# Substitutions in a minibinder against a CsoR family regulator

The surface covered by the binder was a mostly helical stretch toward the C-terminus of a CsoR family transcriptional regulator from Eubacteriales, where leucines lay among charged and polar side chains. The binder, 69 residues long, met it with two helices joined by a loop.

Target sequence: MSRHYDKSLDNRLAAIEGHVRAVRQMLTEDKECEDILLQLSAIQGSLEKLGKIILKDHLNNCVKEGIQRGDTQVLERFNQVLDKYL

Starting binder sequence: PSAAERARRRVIRKIDRLIEFIEELIDIIRRLLRDLPDVLTRRERRVLRQRIDKLTRKEEYLRRVRRAQ

Modelled complex:
Amino acid sequence: MSRHYDKSLDNRLAAIEGHVRAVRQMLTEDKECEDILLQLSAIQGSLEKLGKIILKDHLNNCVKEGIQRGDTQVLERFNQVLDKYL
Amino acid sequence: PSAAERARRRVIRKIDRLIEFIEELIDIIRRLLRDLPDVLTRRERRVLRQRIDKLTRKEEYLRRVRRAQ
């Protein structure tokens, strides 16, 4: 519960998972392409928000703790992820 | 509103959200530099300051793009 795990993050990911399943069902029901694309756009937004939350939490907590532990690689790993995410 | 205006508003909203996120990251990094001076090595302080500079330049770019909208 301490590092990156957070019940609210798990709940957000579960909601995204359910949203993806709903889009699969829309395909089997021959829903209009515009409607499916709107749902996919919403899923992309949800993933973007989740990624931003995880990055902020990682910087605040895990990077700080890694520096305090003397982990010489934690800051480099964070920078590599940030460069790809931004 | 026209389709073009709706598209412009969507771009502006995305830019604004990204600027906000960048400012939050800068604030966190500044707090690390302020609150952990005895724990951070000279190298770690330099890397963190360089990250602030890179984030600041990206924010400045995004603000120029926003003004052009």

All structures and binding outcomes here were computed from models of the complex, and none was measured. Each trial altered the parent sequence, meaning the best design up to that point.

## 1. Arg17→Tyr/Ile28→Tyr

In this model, Arg17→Tyr/Ile28→Tyr appeared to leave the binder worse at binding the target. Binder Tyr17 rested on target Lys52, which the arginine had only grazed. Tyr28 hydrogen-bonded to the backbone of target Leu59 but gave up the isoleucine's contact with Lys56. Binder Ile29 also lost target Leu59, so the larger ring may have crowded this patch.

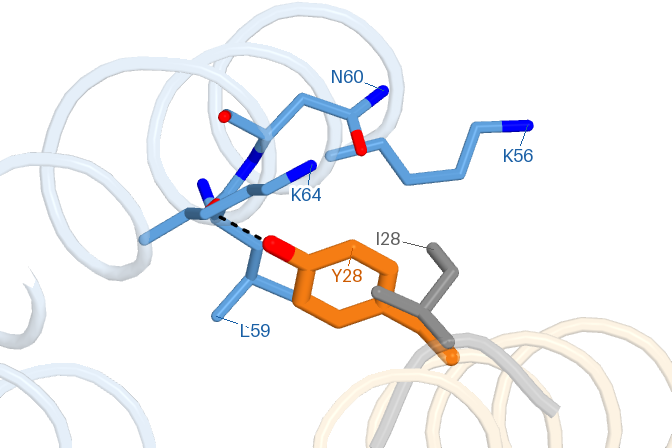
Ile28→Tyr is shown with the old side chain in gray, the new one in orange, and target Lys56, Leu59, Asn60 and Lys64 in blue. Only one of the repeated predictions is pictured each time, with dashes for its possible hydrogen bonds; the text counts only contacts that most of the models share.

## 2. Arg51→His

Arg51→His seemed to leave predicted affinity lower. The arginine had hydrogen-bonded to target Asn79, lain against Leu82 and formed a salt bridge with Asp83. A shorter, mostly neutral histidine probably could not span these residues, although the variant could not be placed reliably enough to tell.

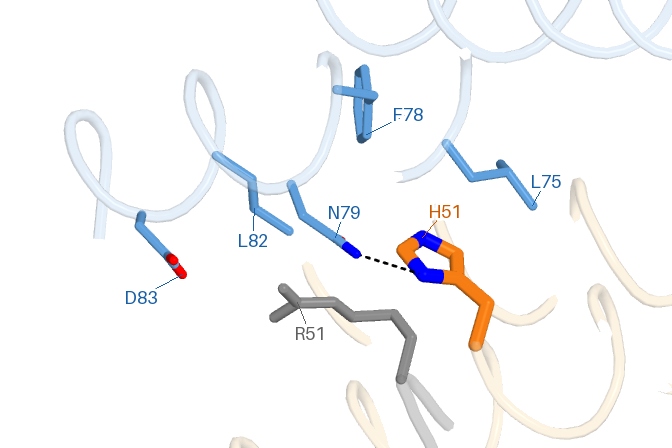
Arg51→His is shown with target Leu75, Phe78, Asn79, Leu82 and Asp83.

## 3. Arg17→Lys/Val39→Gln

Set against the parent sequence, the Arg17→Lys/Val39→Gln variant was about equal in predicted binding. Binder position 17 stayed positive and only brushed target Lys52. In the loop, Gln39 replaced the valine's packing against target Gln68 with a hydrogen bond, apparently an even exchange. Neither substitution was kept.

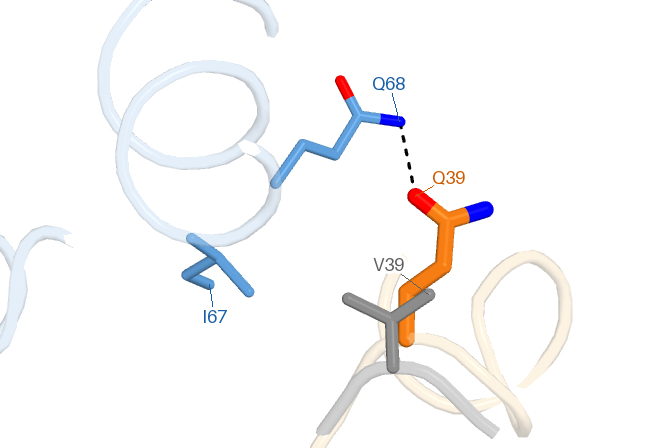
Val39→Gln is shown beside target Ile67 and Gln68.

## 4. Leu18→Phe/Leu25→Lys

The result for Leu18→Phe/Leu25→Lys was much poorer predicted binding. The variant's placement was uncertain, leaving only the old contacts as a guide. Binder Leu18 had scarcely reached target Leu86, whereas Leu25 had sat against target Leu82. Putting a charge into that nonpolar contact was a plausible cost, but Phe18 could also have contributed.

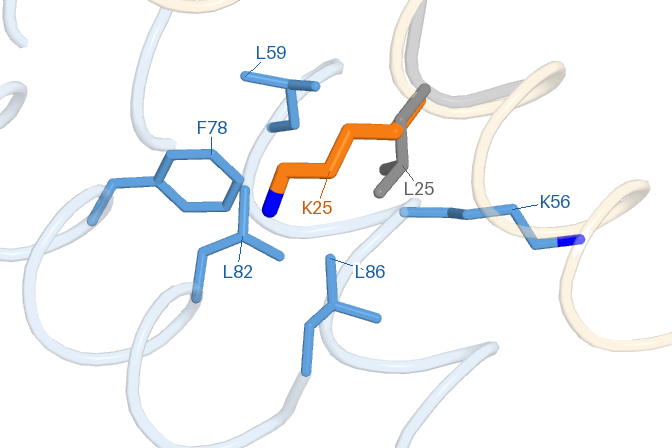
Leu25→Lys is overlaid on the parent's pose, near target Lys56, Leu59, Phe78, Leu82 and Leu86.

## 5. Pro37→Ala

In the model, Pro37→Ala appeared to make the binder better at binding. Neither residue held a lasting contact with the target, but neighbouring binder Leu36 gained packing against target Ile67 and Gln68. Removing proline's backbone constraint may have let the loop settle closer. Ala37 entered the parent sequence.

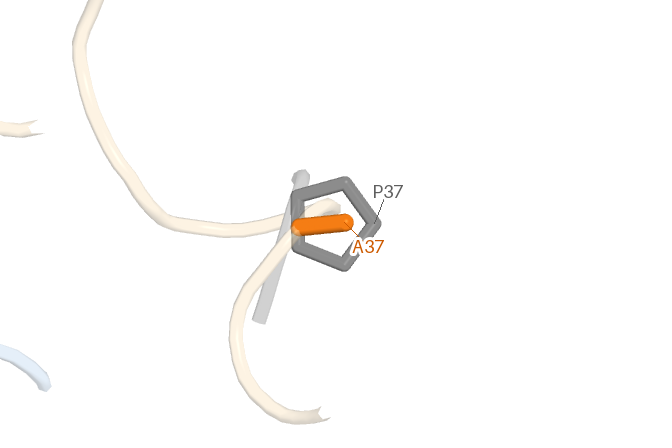
Pro37→Ala is shown with no target residue near enough to draw.

## 6. Glu20→Arg/Arg51→Glu

Glu20→Arg/Arg51→Glu seemed to lower the computed affinity. Binder position 20 had no persistent target contact in either form. Glu51 still hydrogen-bonded to target Asn79 but lost the arginine's packing and its salt bridge to target Asp83, which the new negative charge may have repelled.

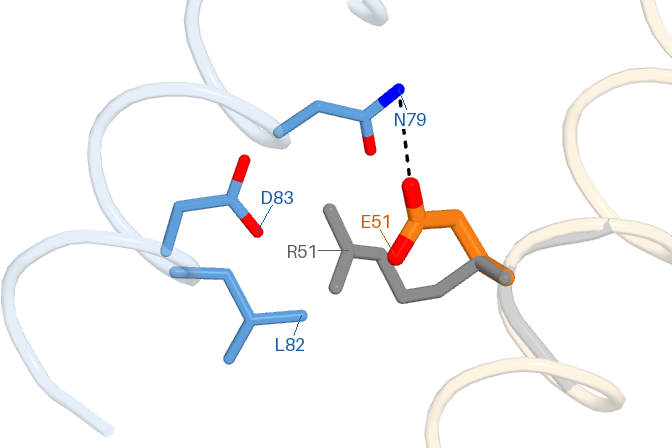
Arg51→Glu is shown with target Asn79, Leu82 and Asp83.

## 7. Arg51→His

Compared with the parent sequence, now carrying Ala37, the Arg51→His variant was far inferior in predicted binding. The histidine touched target Asn79 and hydrogen-bonded to the backbone of Leu75, but lost the arginine's links to Leu82 and Asp83. Binder Leu25 also came off target Leu82. The short ring seemed a poor substitute for a long, flexible side chain.

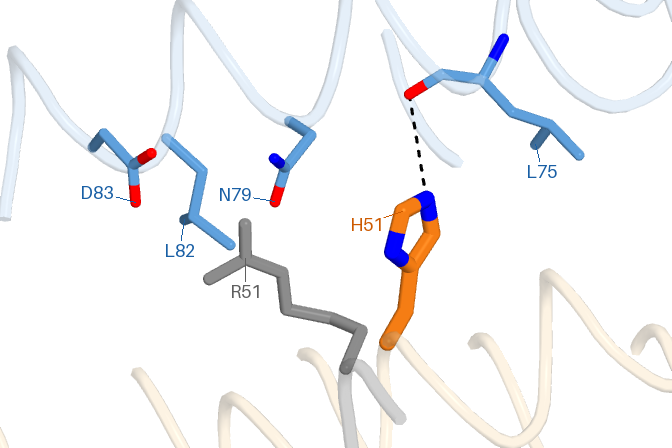
Arg51→His is shown among target Leu75, Asn79, Leu82 and Asp83.

## 8. Leu18→Gln/Arg51→Met

For Leu18→Gln/Arg51→Met, the prediction was improved binding. Where the leucine had made only glancing contact, binder Gln18 hydrogen-bonded to target Lys52 and the backbone of Tyr85. Met51 gave up the arginine's polar bonds and lay against target Phe78 and Asn79. Binder Leu55 gained target Leu86, while binder Phe21 and Leu25 lost some leucine contacts.

Both substitutions were carried forward, and neither could be credited alone. The salt bridge at position 51 was evidently dispensable in this pairing.

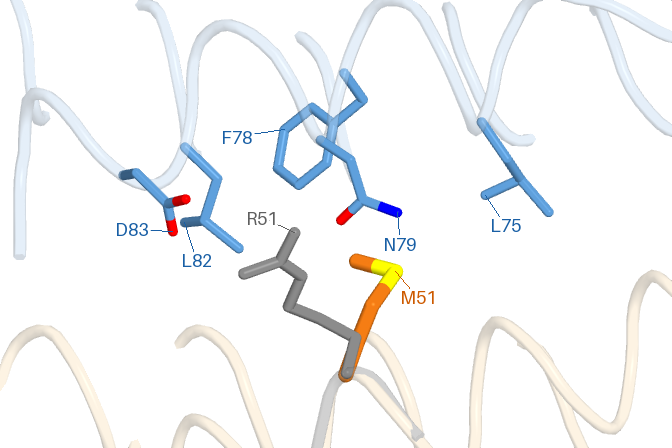
Arg51→Met is shown with target Leu75, Phe78, Asn79, Leu82 and Asp83.

## 9. Glu44→Ile

As modelled, Glu44→Ile left the binder no better or worse at binding. The side chain's contact moved from target Leu75 to Gly66 and Ile67. The binder's first helix gained packing on target Leu82 and Leu86 but lost some on Leu59, Asn60 and Lys64, and these shifts may have cancelled. The parent sequence was unchanged.

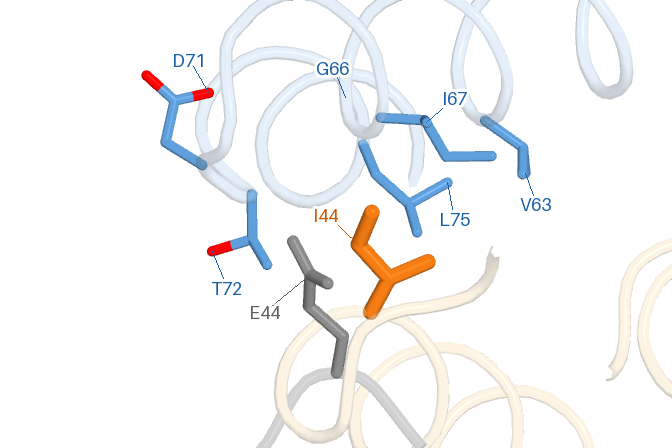
Glu44→Ile is shown near target Gly66, Ile67 and Leu75.

## 10. Phe21→His/Val47→Tyr

Predicted affinity seemed lower after Phe21→His/Val47→Tyr. Binder Phe21 had covered target Lys52, Lys56 and Tyr85, whereas histidine kept only Lys52, and binder Gln18 lost its bond to target Tyr85. Tyr47 added hydrogen bonds to target Glu76 and Asn79, but these apparently did not offset the losses.

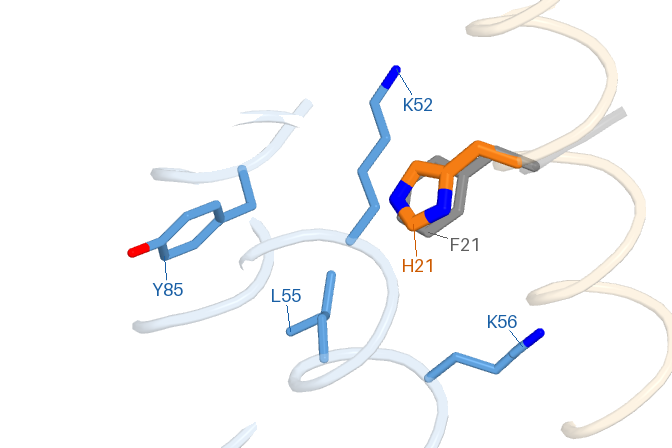
Phe21→His is shown with target Lys52, Leu55, Lys56 and Tyr85.

## 11. Ile22→Asp

Against the parent sequence, the Ile22→Asp variant's computed binding was far inferior. Both side chains only skimmed target Leu86, which exchanged its contact with binder Leu55 for one with binder Lys54. These small shifts did not explain so large a drop. Aspartate may have disturbed the binder's own helix or core.

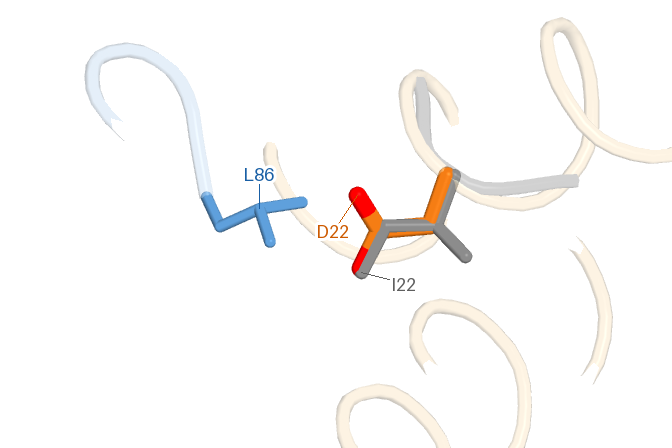
Ile22→Asp is shown beside target Leu86.

## 12. Phe21→Gln

The verdict on Phe21→Gln was much poorer predicted binding. Like histidine, glutamine held target Lys52 but lost Lys56 and Tyr85. Binder Gln18 also lost its hydrogen bonds to the target, suggesting that the phenyl ring both covered this surface and supported its polar neighbour.

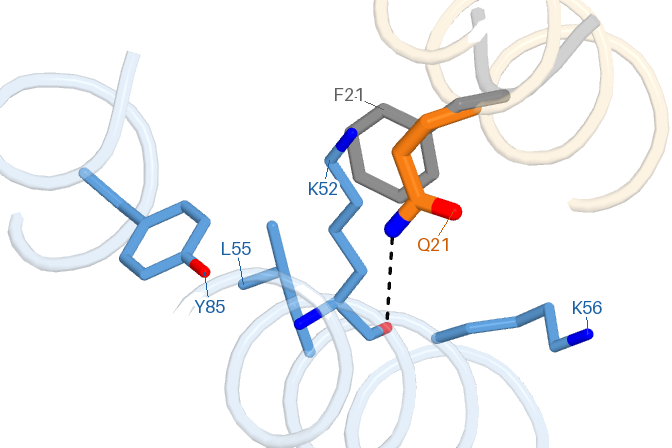
Phe21→Gln is shown among target Lys52, Leu55, Lys56 and Tyr85.

## 13. Leu25→Ile/Leu55→Lys

In this model, Leu25→Ile/Leu55→Lys appeared to leave the binder far worse at binding. Binder position 25 traded target Lys56 for Leu59 and Leu82. Binder Lys55 kept target Leu86 and added Leu82 and a salt bridge to Asp83. However, binder Gln18 lost its hydrogen bonds and Phe21 left target Tyr85, so the local gains may have come at the cost of displacing the first helix.

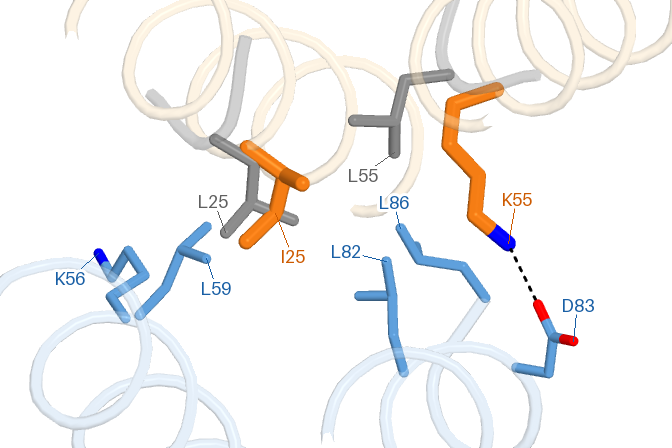
Leu25→Ile/Leu55→Lys is shown with target Lys56, Leu59, Leu82, Asp83 and Leu86.

## 14. Phe21→Glu

Phe21→Glu seemed to leave predicted affinity much lower. The glutamate formed a salt bridge with target Lys52, but the ring's contacts with Lys56 and Tyr85 disappeared, as did binder Gln18's hydrogen bonds. Together with the histidine and glutamine results, this suggested that covering the lysines' hydrocarbon stems mattered more here than pairing with their charges.

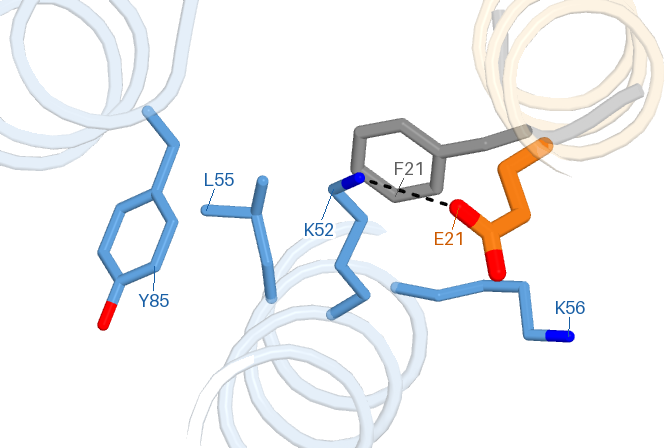
Phe21→Glu is shown near target Lys52, Leu55, Lys56 and Tyr85.

## 15. Glu24→Asp/Glu44→Ile

Set beside the parent sequence, the Glu24→Asp/Glu44→Ile variant was superior in predicted binding. Binder Asp24 kept the glutamate's packing and salt bridge with target Lys56, while Ile44 again exchanged target Leu75 for Gly66 and Ile67.

Because Glu44→Ile alone had been neutral, the shorter acid appeared to make the difference, at least alongside Ile44. The contact changes matched those of trial 9 and did not reveal why. Both substitutions joined the parent sequence.

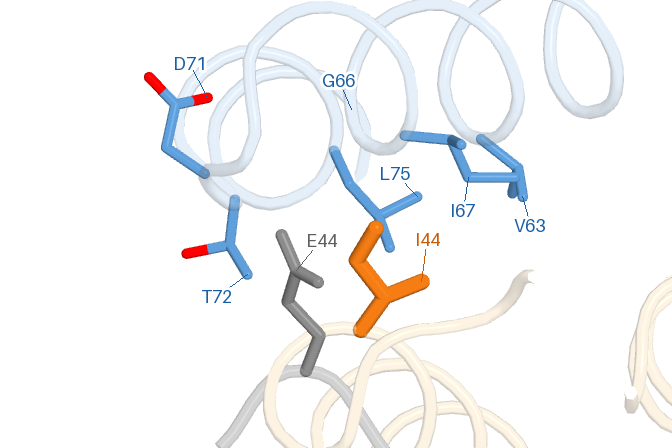
Glu44→Ile is shown with target Val63, Gly66, Ile67 and Leu75.

## 16. Gln18→Asn/Val47→Ile

Gln18→Asn/Val47→Ile came out with poorer predicted binding. Binder Asn18 kept the hydrogen bond to target Lys52 but lost the one to Tyr85, probably because it was a methylene shorter. Ile47 retained the valine's contacts with target Thr72 and Leu75 but not Glu76, and binder Leu32 left target Asn60 and Val63. Either substitution could have been responsible.

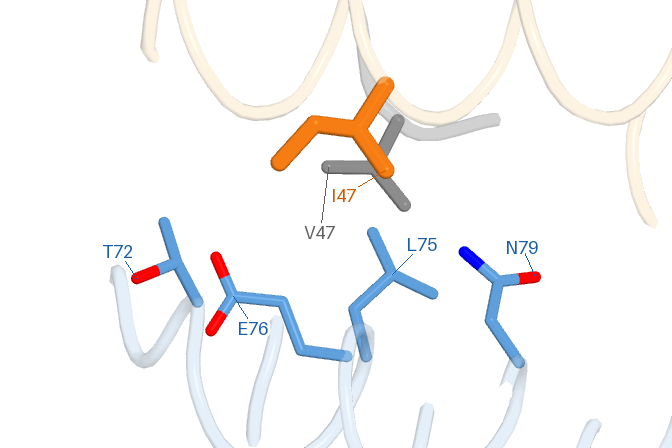
Val47→Ile is shown with target Thr72, Leu75, Glu76 and Asn79.

## 17. Ile28→Ala/Lys54→Phe

As modelled, Ile28→Ala/Lys54→Phe made the binder far worse at binding. Alanine lost the isoleucine's hold on target Lys56 and Leu59. Binder Phe54 lay against target Leu82 and Asp83, without the lysine's salt bridge to Asp83 or hydrogen bond to Asn79. Binder Gln18's hydrogen bonds also vanished, so losses on both helices may have contributed.

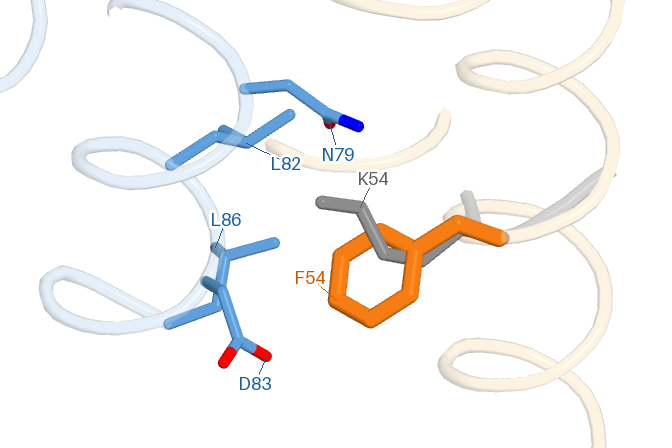
Lys54→Phe is shown among target Asn79, Leu82, Asp83 and Leu86.

## 18. Ile44→Leu/Lys58→Phe

Ile44→Leu/Lys58→Phe seemed to leave expected affinity about where it was. Binder Leu44 kept target Gly66 and Ile67 and added Thr72 and Leu75. Phe58 settled on target Leu86, which the lysine had only grazed. The extra contacts were perhaps too peripheral to matter, and the pair was not kept.

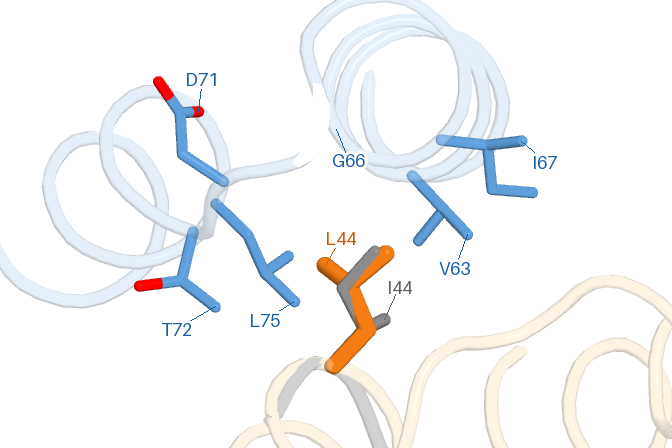
Ile44→Leu is shown near target Gly66, Ile67, Thr72 and Leu75.

## The final design and what the target wants

The best design came from trial 15 and carried Leu18→Gln/Glu24→Asp/Pro37→Ala/Glu44→Ile/Arg51→Met. Its predicted binding was far better than that of the starting design, and its interface was modelled with confidence.

Final binder sequence: PSAAERARRRVIRKIDRQIEFIEDLIDIIRRLLRDLADVLTRRIRRVLRQMIDKLTRKEEYLRRVRRAQ

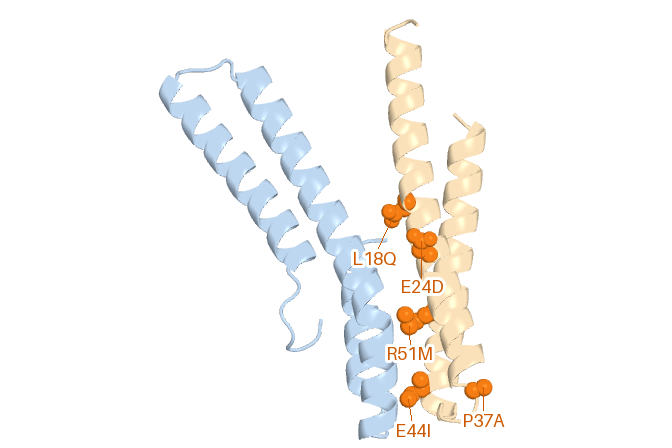
The final complex is shown with the target in pale blue, the binder in pale orange and the side chains that differ from the start as orange spheres.

On the binder's first helix, the predictions favored Phe21 lying across target Lys52, Lys56, Leu82 and Tyr85. Beside it, they favored a glutamine at 18, long enough to bridge target Lys52 and Tyr85, and a short acid at 24 facing target Lys56. Aliphatic side chains at binder positions 22, 25, 28 and 29 covered target Leu59, Leu82 and Leu86.

In the loop, they favored alanine over proline at 37. On the second helix, the preferred design placed a flexible, nonpolar Met51, introduced together with Gln18, against target Phe78, while binder Lys54 paired with target Asp83. Position 44 was comparatively tolerant.

The predictions argued against polar replacements for binder Phe21, aspartate at 22 and histidine at 51. Paired substitutions cautioned, less directly, against lysine or isoleucine at 25, a much larger or smaller residue at 28, and an acid at 51. A new salt bridge or hydrogen bond did not rescue predicted binding when the contacts around binder Gln18 and Phe21 were lost.